# Mutations in a nanobody designed against a Spirosoma DUF7674 domain-containing protein

Target, a DUF7674 domain-containing protein from Spirosoma: MRTTIDQTNLRQLLAEQIPEAAATFKALPGGTSVFVTLHKLCEVTSVLAHQNRFRAVKHCLLAAEDLLLHAEPRISNAVCSVYVFQLSRLLDKRDARAEVIHYLLPKALRAEYRRQITSCLP

Starting nanobody, numbered sequentially along the chain: QVQLAETGGGLVQPGGARTLSCAASESDGIPLFMGWYRQAPGKPRELVAEIVAAGLTFYGDSLKGRFTISRDNAANTVNLQMNNLAPEDTALYYCNADDFADRDLNYYWGQGTQVTVSS

The predicted pose of the binder on its target:
């Protein structure tokens, strides 16, 4: 049986995978939508990146990679449409921070980012 | 596998200074992350400082201003300059690296070097 990641366990999984932001995800109200949760993940990733906390950024990216690969379709689609889409604001910059984030991107997230910047198709 | 060798520990008087050095070897390239953690007796290990290959740095909250991290990418070394040392800085200091070639959570640790600040 594959691991099932759905709306009911998403917040806990993120809190466990990202110790640096565990309190943030635990504070989300019960019933918080997948969409809002993934926006929060991108916000957390951005704040950590601007603080140069790149090990914590790596934890965020790996958590998003796990969701993309192993979560139910609604969550994995939101990783593409919300998380990677929003993250491109950081990745498209021409600075040292963007360079680091590019190096940190796991394989599936990197492929999705490349797909988005070279294609408009879903 | 990355191998880490720390040097520079020892006994120092309060108010003194010390530079820790860590050399990384047996890596396929420049480790993306290098940094220093410390663990005082009875306390959890805490981040002191980290630096990425691009030169961006992050410091633990209570240590900013007294400690400076730097790296030499050509020599695969990271240094921690510690100034105005106090007894509360007494700890085992560990070098840490993450090999960029491995995309998983593959953290490499040195054996640690002891810094003891005597009153």
């Amino acid at each position: 049986m594959r691991t099932t990641i759905d709306q009911t366990n998403l917040r806990q999984l993120l809190a466990e995978q990202i110790p640096e932001a565990a309190a943030t995800f635990k504070a989300l109200p019960g019933g918080t939508s997948v969409f809002v949760t993934l926006h929060k993940l991108c916000e957390v990733t951005s704040v950590l990146a601007h603080q140069n906390r790149f090990r914590a950024v790596k934890h965020c990216l790996l958590a998003a990679e796990d969701l993309l690969l192993h979560a139910e379709p609604r969550i994995s689609n939101a990783v593409c449409s919300v998380y990677v889409f929003q993250l491109s604001r950081l990745l498209d910059k021409r600075d040292a921070r963007a360079e680091v984030i590019h190096y940190l991107l796991p394989k599936a997230l990197r492929a999705e980012y490349r797909r988005q910047i070279t294609s408009c198709l879903p | 596998q990355v191998q880490l060798a720390e040097t520079g520990g020892g006994l120092v008087q309060p108010g003194g200074a010390r530079t820790l050095s860590c050399a990384a070897s047996e890596s396929d390239g420049i480790p993306l992350f290098m940094g220093w953690y410390r663990q005082a007796p009875g306390k959890p290990r805490e981040l002191v400082a980290e630096i990425v290959a691009a030169g961006l740095t992050f410091y633990g909250d209570s240590l900013k201003g007294r400690f400076t991290i730097s790296r030499d990418n050509a020599a695969n070394t990271v240094n921690l300059q510690m100034n105005n040392l106090a007894p509360e800085d007494t700890a085992l200091y560990y070098c840490n690296a993450d090999d960029f070639a491995d995309r998983d959570l593959n953290y490499y640790w040195g054996q640690g070097t002891q810094v003891t600040v005597s009153s």

All structures and outcomes here are computational predictions, not experimental measurements.

## Step 1: T to A at position 57, F to G at position 100

Binder T57, in CDR2, makes a backbone hydrogen bond to target N52, while F100, in CDR3, grazes target Y103 and L104. These mutations make predicted binding much stronger, and the design becomes the reference.

A57 keeps its bond, and the backbones of binder G100 and D102 now bond to target K58. Binder D98 moves its salt bridge from target K58 to R55, F58 gains contact with target N52, and Y107 loses a hydrogen bond to target H59. Glycine may let CDR3 settle closer, although neither mutation is tested alone.

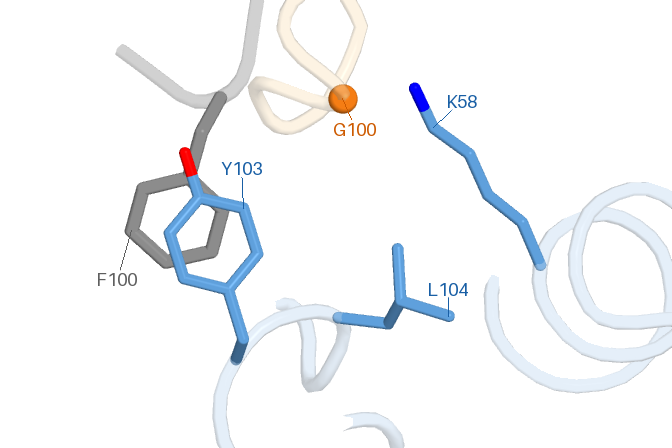
F to G at position 100 near target K58, Y103 and L104, with the old side chain gray, the new one orange and target residues blue. The close-ups each come from a single predicted structure, whose polar contacts are dashed; the description keeps to bonds found in a majority of the models.

## Step 2: F to Y at position 58, G to Y at position 100

Binder F58 lies against target N52 and R53, and G100 bonds to target K58. With these tyrosines, the binder is predicted to grip the target worse than the reference does.

Y58 keeps both contacts, but Y100 only brushes target Y103. Both backbone bonds to target K58 disappear, along with the binder D98 salt bridge, suggesting that a ring at position 100 disturbs the loop.

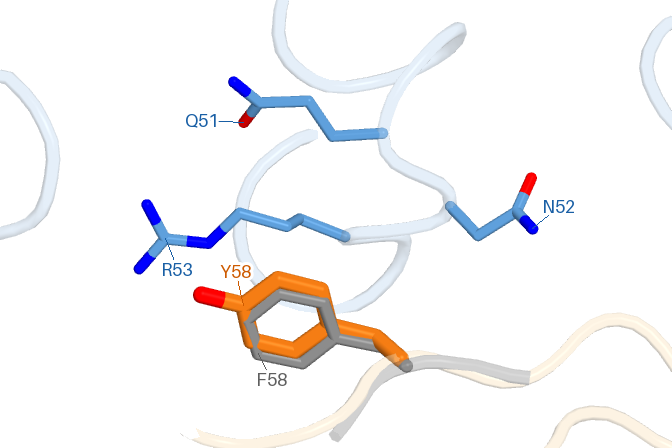
F to Y at position 58, beside target Q51, N52 and R53.

## Step 3: F to I at position 33, F to I at position 58, G to A at position 100

Binder F33, in CDR1, rests on target F54, R55 and L104; F58 meets target N52 and R53; and G100 bonds to target K58. The predicted effect on binding is strongly unfavorable.

No reliable pose emerges, so contacts cannot explain the result. Losing either ring or the flexibility of glycine could contribute.

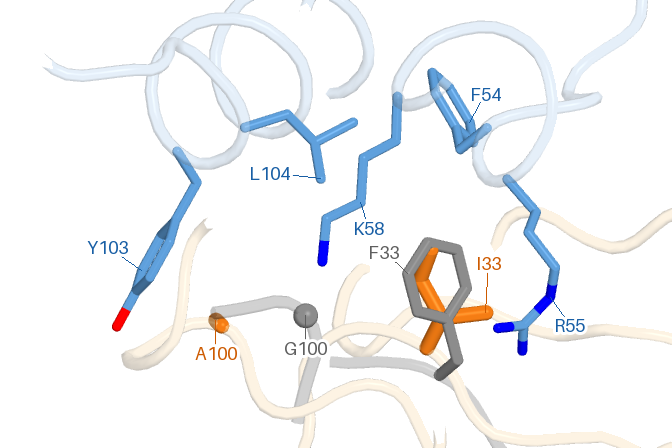
F to I at position 33 and G to A at position 100, with target F54, R55, K58, Y103 and L104.

## Step 4: F to Q at position 58, A to K at position 101

Binder F58 contacts target N52 and R53, while A101 hardly reaches target K58. Predicted binding improves over the reference, and both mutations are carried forward.

Q58 retains both contacts, and K101 lies against target Y103. A neutral amide may suit the polar target loop, and lysine's long chain can cover an aromatic ring; either could account for the gain.

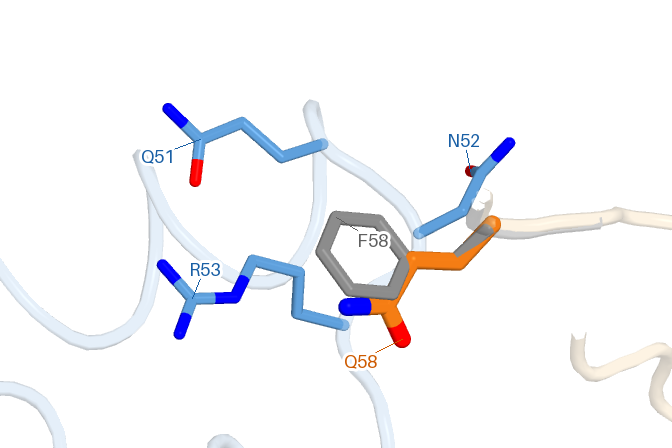
F to Q at position 58, beside target Q51, N52 and R53.

## Step 5: L to P at position 32, V to I at position 52, L to F at position 105

Consider these mutations where binder L32 contacts target Y103 and L104, V52 contacts target F54 and V100, and L105 contacts target K58. Relative to the reference, predicted affinity is sharply lowered.

P32 loses target L104, I52 keeps both partners, and F105 shifts to target H59. Reduced hydrophobic coverage or a proline constraint on CDR1 may be responsible.

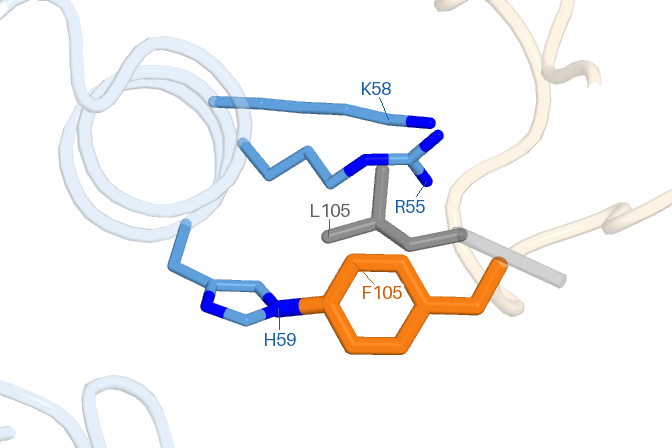
L to F at position 105, near target R55, K58 and H59.

## Step 6: D to L at position 99, R to W at position 103

Binder D99 makes a backbone hydrogen bond to target Y103, while binder R103 lies on target L62 and forms a salt bridge with D66. The mutations make predicted binding much weaker.

Neither new residue holds a stable contact. Binder L56 also loses target N52, and G100 loses its bond to target K58. These hydrophobic replacements apparently remove anchors for CDR3.

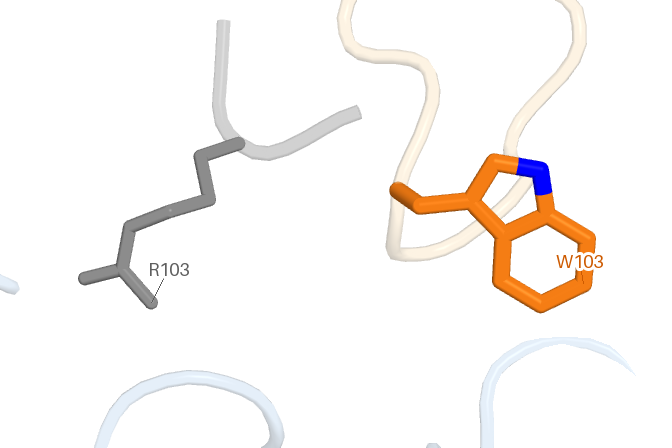
R to W at position 103, with the old binder overlaid on the new pose and no target residue near enough to draw.

## Step 7: Q to K at position 58, K to S at position 101

Binder Q58 contacts target N52 and R53, and K101 rests on target Y103. With these mutations, the modelled grip on the target is worse.

The new lysine loses target N52 and brings positive charge close to target R53, while S101 only skims target K58. Repulsion and lost ring contact are both plausible costs.

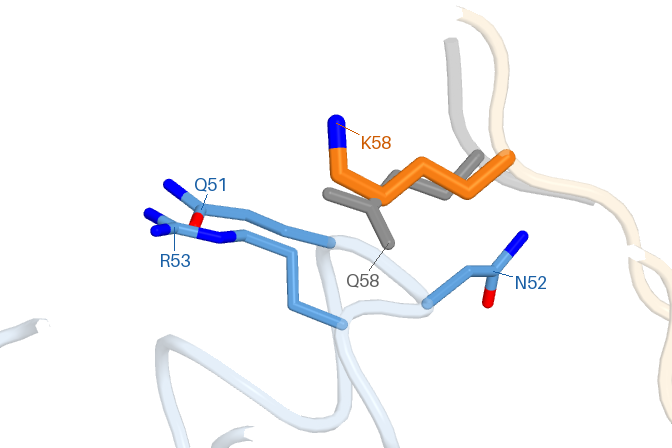
Q to K at position 58, beside target Q51, N52 and R53.

## Step 8: L to Y at position 32, L to S at position 56

Binder L32 covers target Y103 and L104, and L56 sits among target N52, F54, A96 and R97. The computed verdict on binding is strongly unfavorable.

Y32 trades target L104 for V100, and S56 retains only target F54. Binder D98 gains a salt bridge with target K58, but A57 and G100 lose their backbone bonds. Serine is probably too small to fill the space leucine leaves.

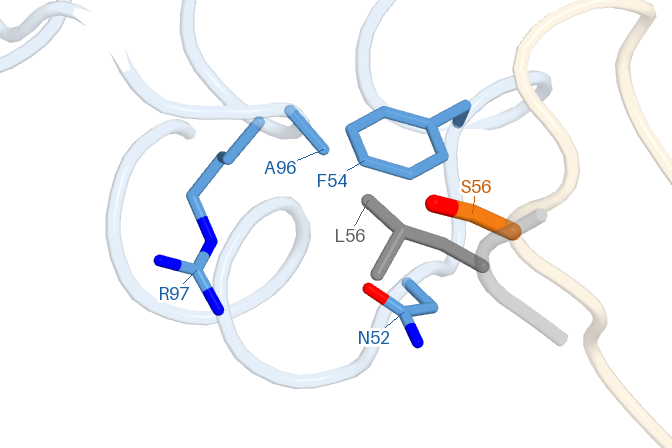
L to S at position 56, among target N52, F54, A96 and R97.

## Step 9: F to M at position 33, D to M at position 102, R to K at position 103

Binder F33 contacts target F54, R55 and L104; D102 now only grazes target K58; and R103 engages target L62 and D66. Predicted binding deteriorates greatly versus the reference.

M33 loses target L104, and K103 loses the salt bridge and most contact with target L62. Target K58 gains bonds to binder M102 and D98 but loses G100. Despite its charge, lysine may lack the reach that arginine provides here.

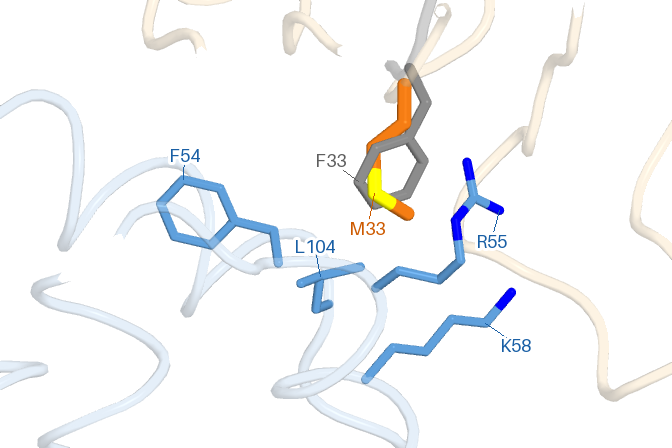
F to M at position 33, near target F54, R55, K58 and L104.

## Step 10: L to H at position 56, Q to D at position 58

Consider these CDR2 mutations, where binder L56 contacts target N52, F54, A96 and R97, and Q58 contacts target N52 and R53. Expected affinity falls far below that of the reference.

The complex cannot be modelled reliably. Aspartate might seem to complement target R53, but any benefit could be masked by a polar ring at the leucine site.

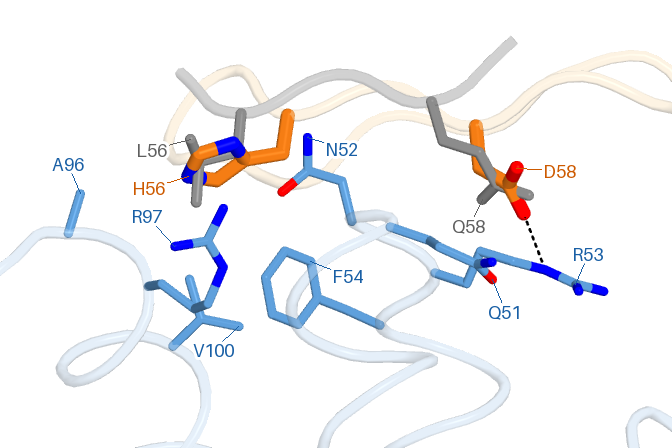
L to H at position 56 and Q to D at position 58, with target residues including N52, R53, F54 and R97.

## Step 11: L to Y at position 56, G to D at position 100

Binder L56 sits against target N52, F54, A96 and R97, and G100 bonds to target K58. The pair makes predicted binding much weaker.

There is no dependable pose to interpret. Tyrosine may crowd the leucine site, and aspartate may restrict the CDR3 backbone.

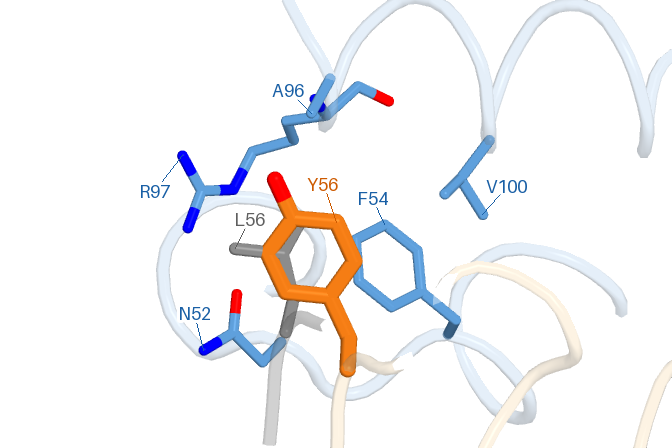
L to Y at position 56, near target N52, F54, A96, R97 and V100.

## Step 12: L to H at position 56, D to G at position 99

Binder L56 has the same four partners, and the D99 backbone bonds to target Y103. With these mutations, the binder is predicted to grip far worse.

The pose is again uncertain. Histidine is shared with step 10, which casts suspicion on it without isolating its effect.

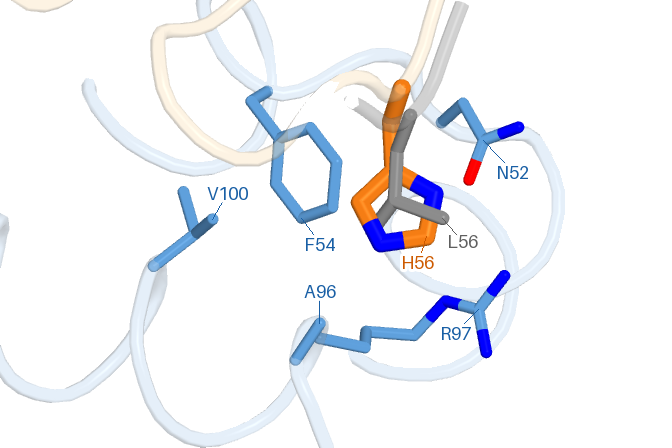
L to H at position 56, near target N52, F54, A96, R97 and V100.

## Step 13: L to T at position 32, D to E at position 99

Binder L32 contacts target Y103 and L104, and D99 bonds to that same tyrosine. The predicted effect is strongly unfavorable.

T32 keeps only target Y103, and E99 loses the backbone bond. As with proline and tyrosine at position 32, target L104 drops out, suggesting that leucine's shape matters. Charge alone appears insufficient at position 99.

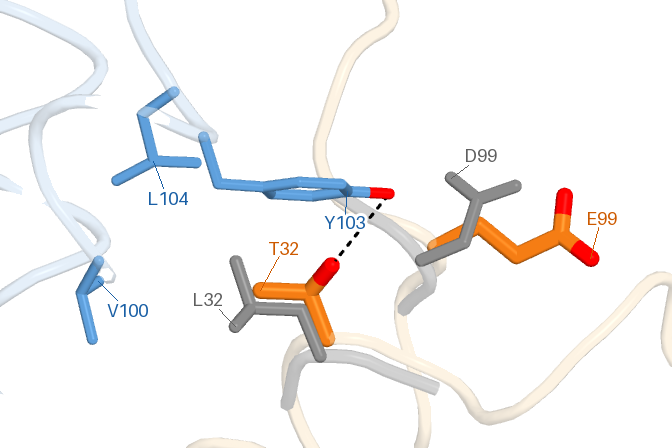
L to T at position 32 and D to E at position 99, near target V100, Y103 and L104.

## Step 14: F to Q at position 33, Y to Q at position 107

Binder F33 contacts target F54, R55 and L104, and Y107 also leans on target R55. Predicted binding deteriorates versus the reference.

Q33 makes only faint contact with target F54 and R55. Binder Q107 and Y37 gain hydrogen bonds to target R55, but E50 no longer packs against it and G100 loses its backbone bond. The new bonds probably cannot offset the lost packing.

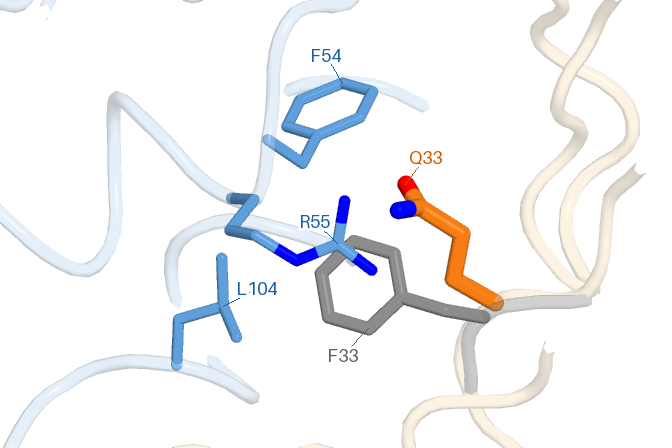
F to Q at position 33, near target F54, R55 and L104.

## Step 15: D to G at position 102, Y to E at position 107

Consider these CDR3 mutations, where binder D102 brushes target K58 and Y107 rests on target R55. Predicted affinity is raised, and this design becomes the reference.

G102 makes a backbone hydrogen bond to target K58, and E107 forms a salt bridge with target R55. Loop flexibility and complementary charge could both help.

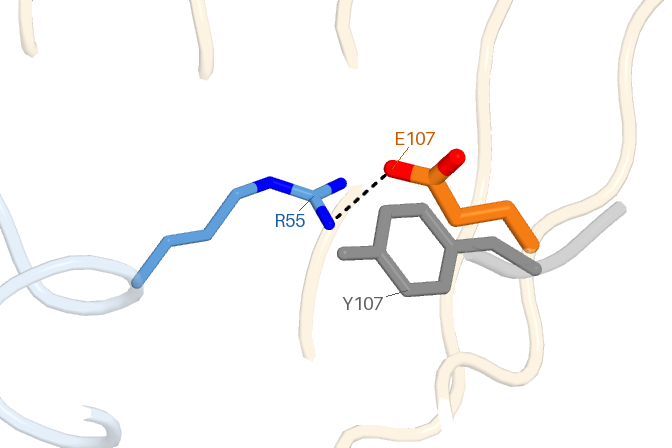
Y to E at position 107, beside target R55.

## Step 16: G to F at position 29, A to S at position 53, L to P at position 105

Binder G29 (CDR1), A53 (CDR2) and L105 (CDR3) have no persistent target contacts in the reference. The mutations make predicted binding stronger, and all three are kept.

F29 and S53 still lack stable contacts, and P105 just grazes target K58. Contacts do not explain the gain, though proline might stiffen CDR3.

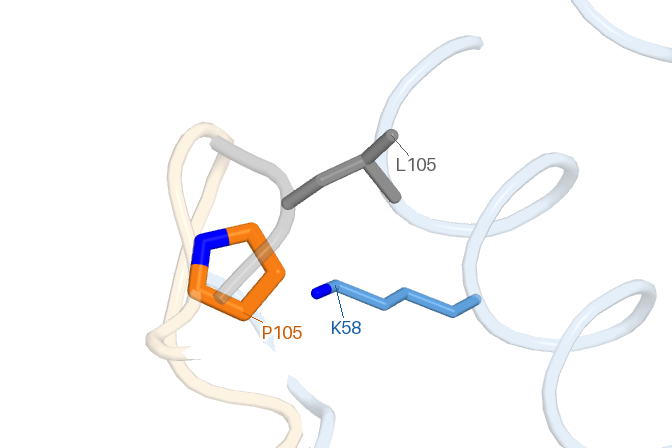
L to P at position 105 near target K58, with the old binder overlaid on the new pose.

## Step 17: L to E at position 56, R to Y at position 103

Binder L56 contacts target N52, F54, A96 and R97, while R103 engages target L62 and D66. With these mutations, the predicted grip is far worse.

No trustworthy pose is obtained. Glutamate would put charge in a partly hydrophobic site, and tyrosine cannot form the salt bridge, so either may be costly.

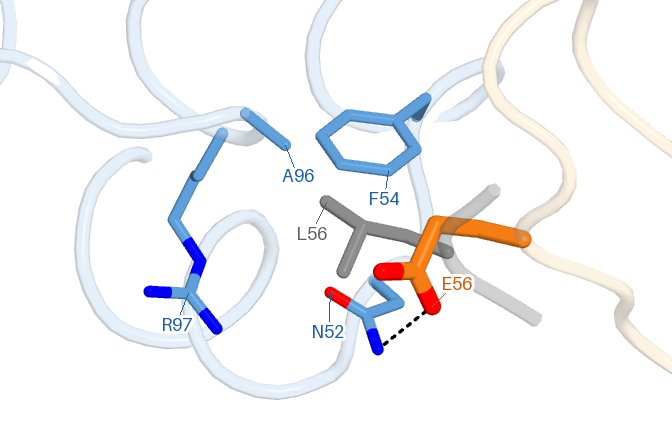
L to E at position 56, among target N52, F54, A96 and R97.

## Step 18: G to S at position 100, E to L at position 107

Binder G100 bonds to target K58, while E107 now only skims target R55. The computed effect on binding is strongly unfavorable.

S100 preserves the backbone bond, and L107 has no stable contact. Binder D99 exchanges its backbone bond to target Y103 for another hydrogen bond, and K101 also bonds to that tyrosine. These shifts do not readily explain so large a loss.

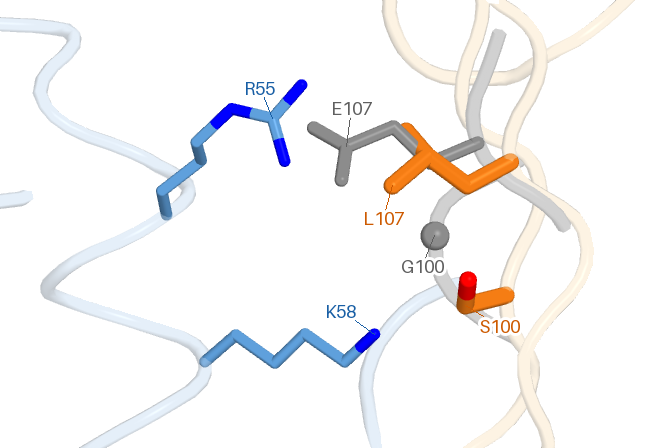
G to S at position 100 and E to L at position 107, near target R55 and K58.

## The final design and the target's preferences

The best design is the reference from step 16, which also carries the mutations of steps 1, 4 and 15. Its interface is modelled confidently, and its predicted binding is far stronger than that of the starting nanobody.

Final sequence: QVQLAETGGGLVQPGGARTLSCAASESDFIPLFMGWYRQAPGKPRELVAEIVSAGLAQYGDSLKGRFTISRDNAANTVNLQMNNLAPEDTALYYCNADDGKGRDPNEYWGQGTQVTVSS

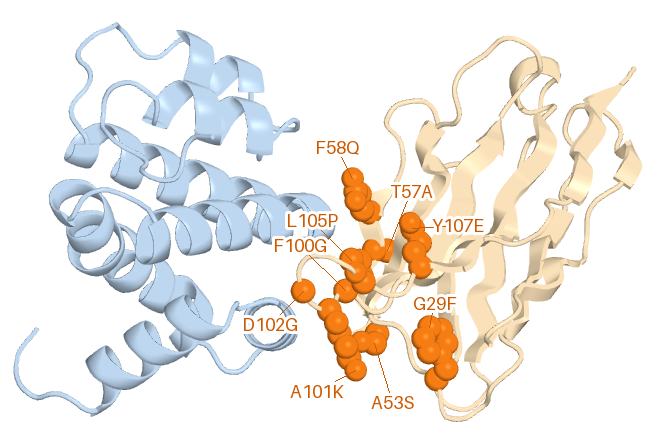
The whole final complex, with the target pale blue, the binder pale orange and side chains that differ from the start as orange spheres.

The predictions favor a well-fitted hydrophobic set on the binder: L32 on target Y103 and L104, F33 on target F54 and R55, V52 on target F54 and V100, and L56 among target N52, F54, A96 and R97. Nearby, the binder A57 backbone bonds to target N52, and neutral Q58 lies against target R53.

They also favor complementary polar groups. Target R55 takes salt bridges from binder E50 and D98 and a hydrogen bond from N96, while target D66 pairs with binder R103. Target K58 bonds to the backbones of binder G100 and G102, and target Y103 to that of binder D99.

Designs are predicted to fare worse when they replace binder L32, F33, L56, D99 or R103, even conservatively, add a side chain at position 100, or put positive charge beside target R53. Because every step combines mutations, these single-position preferences remain inferences.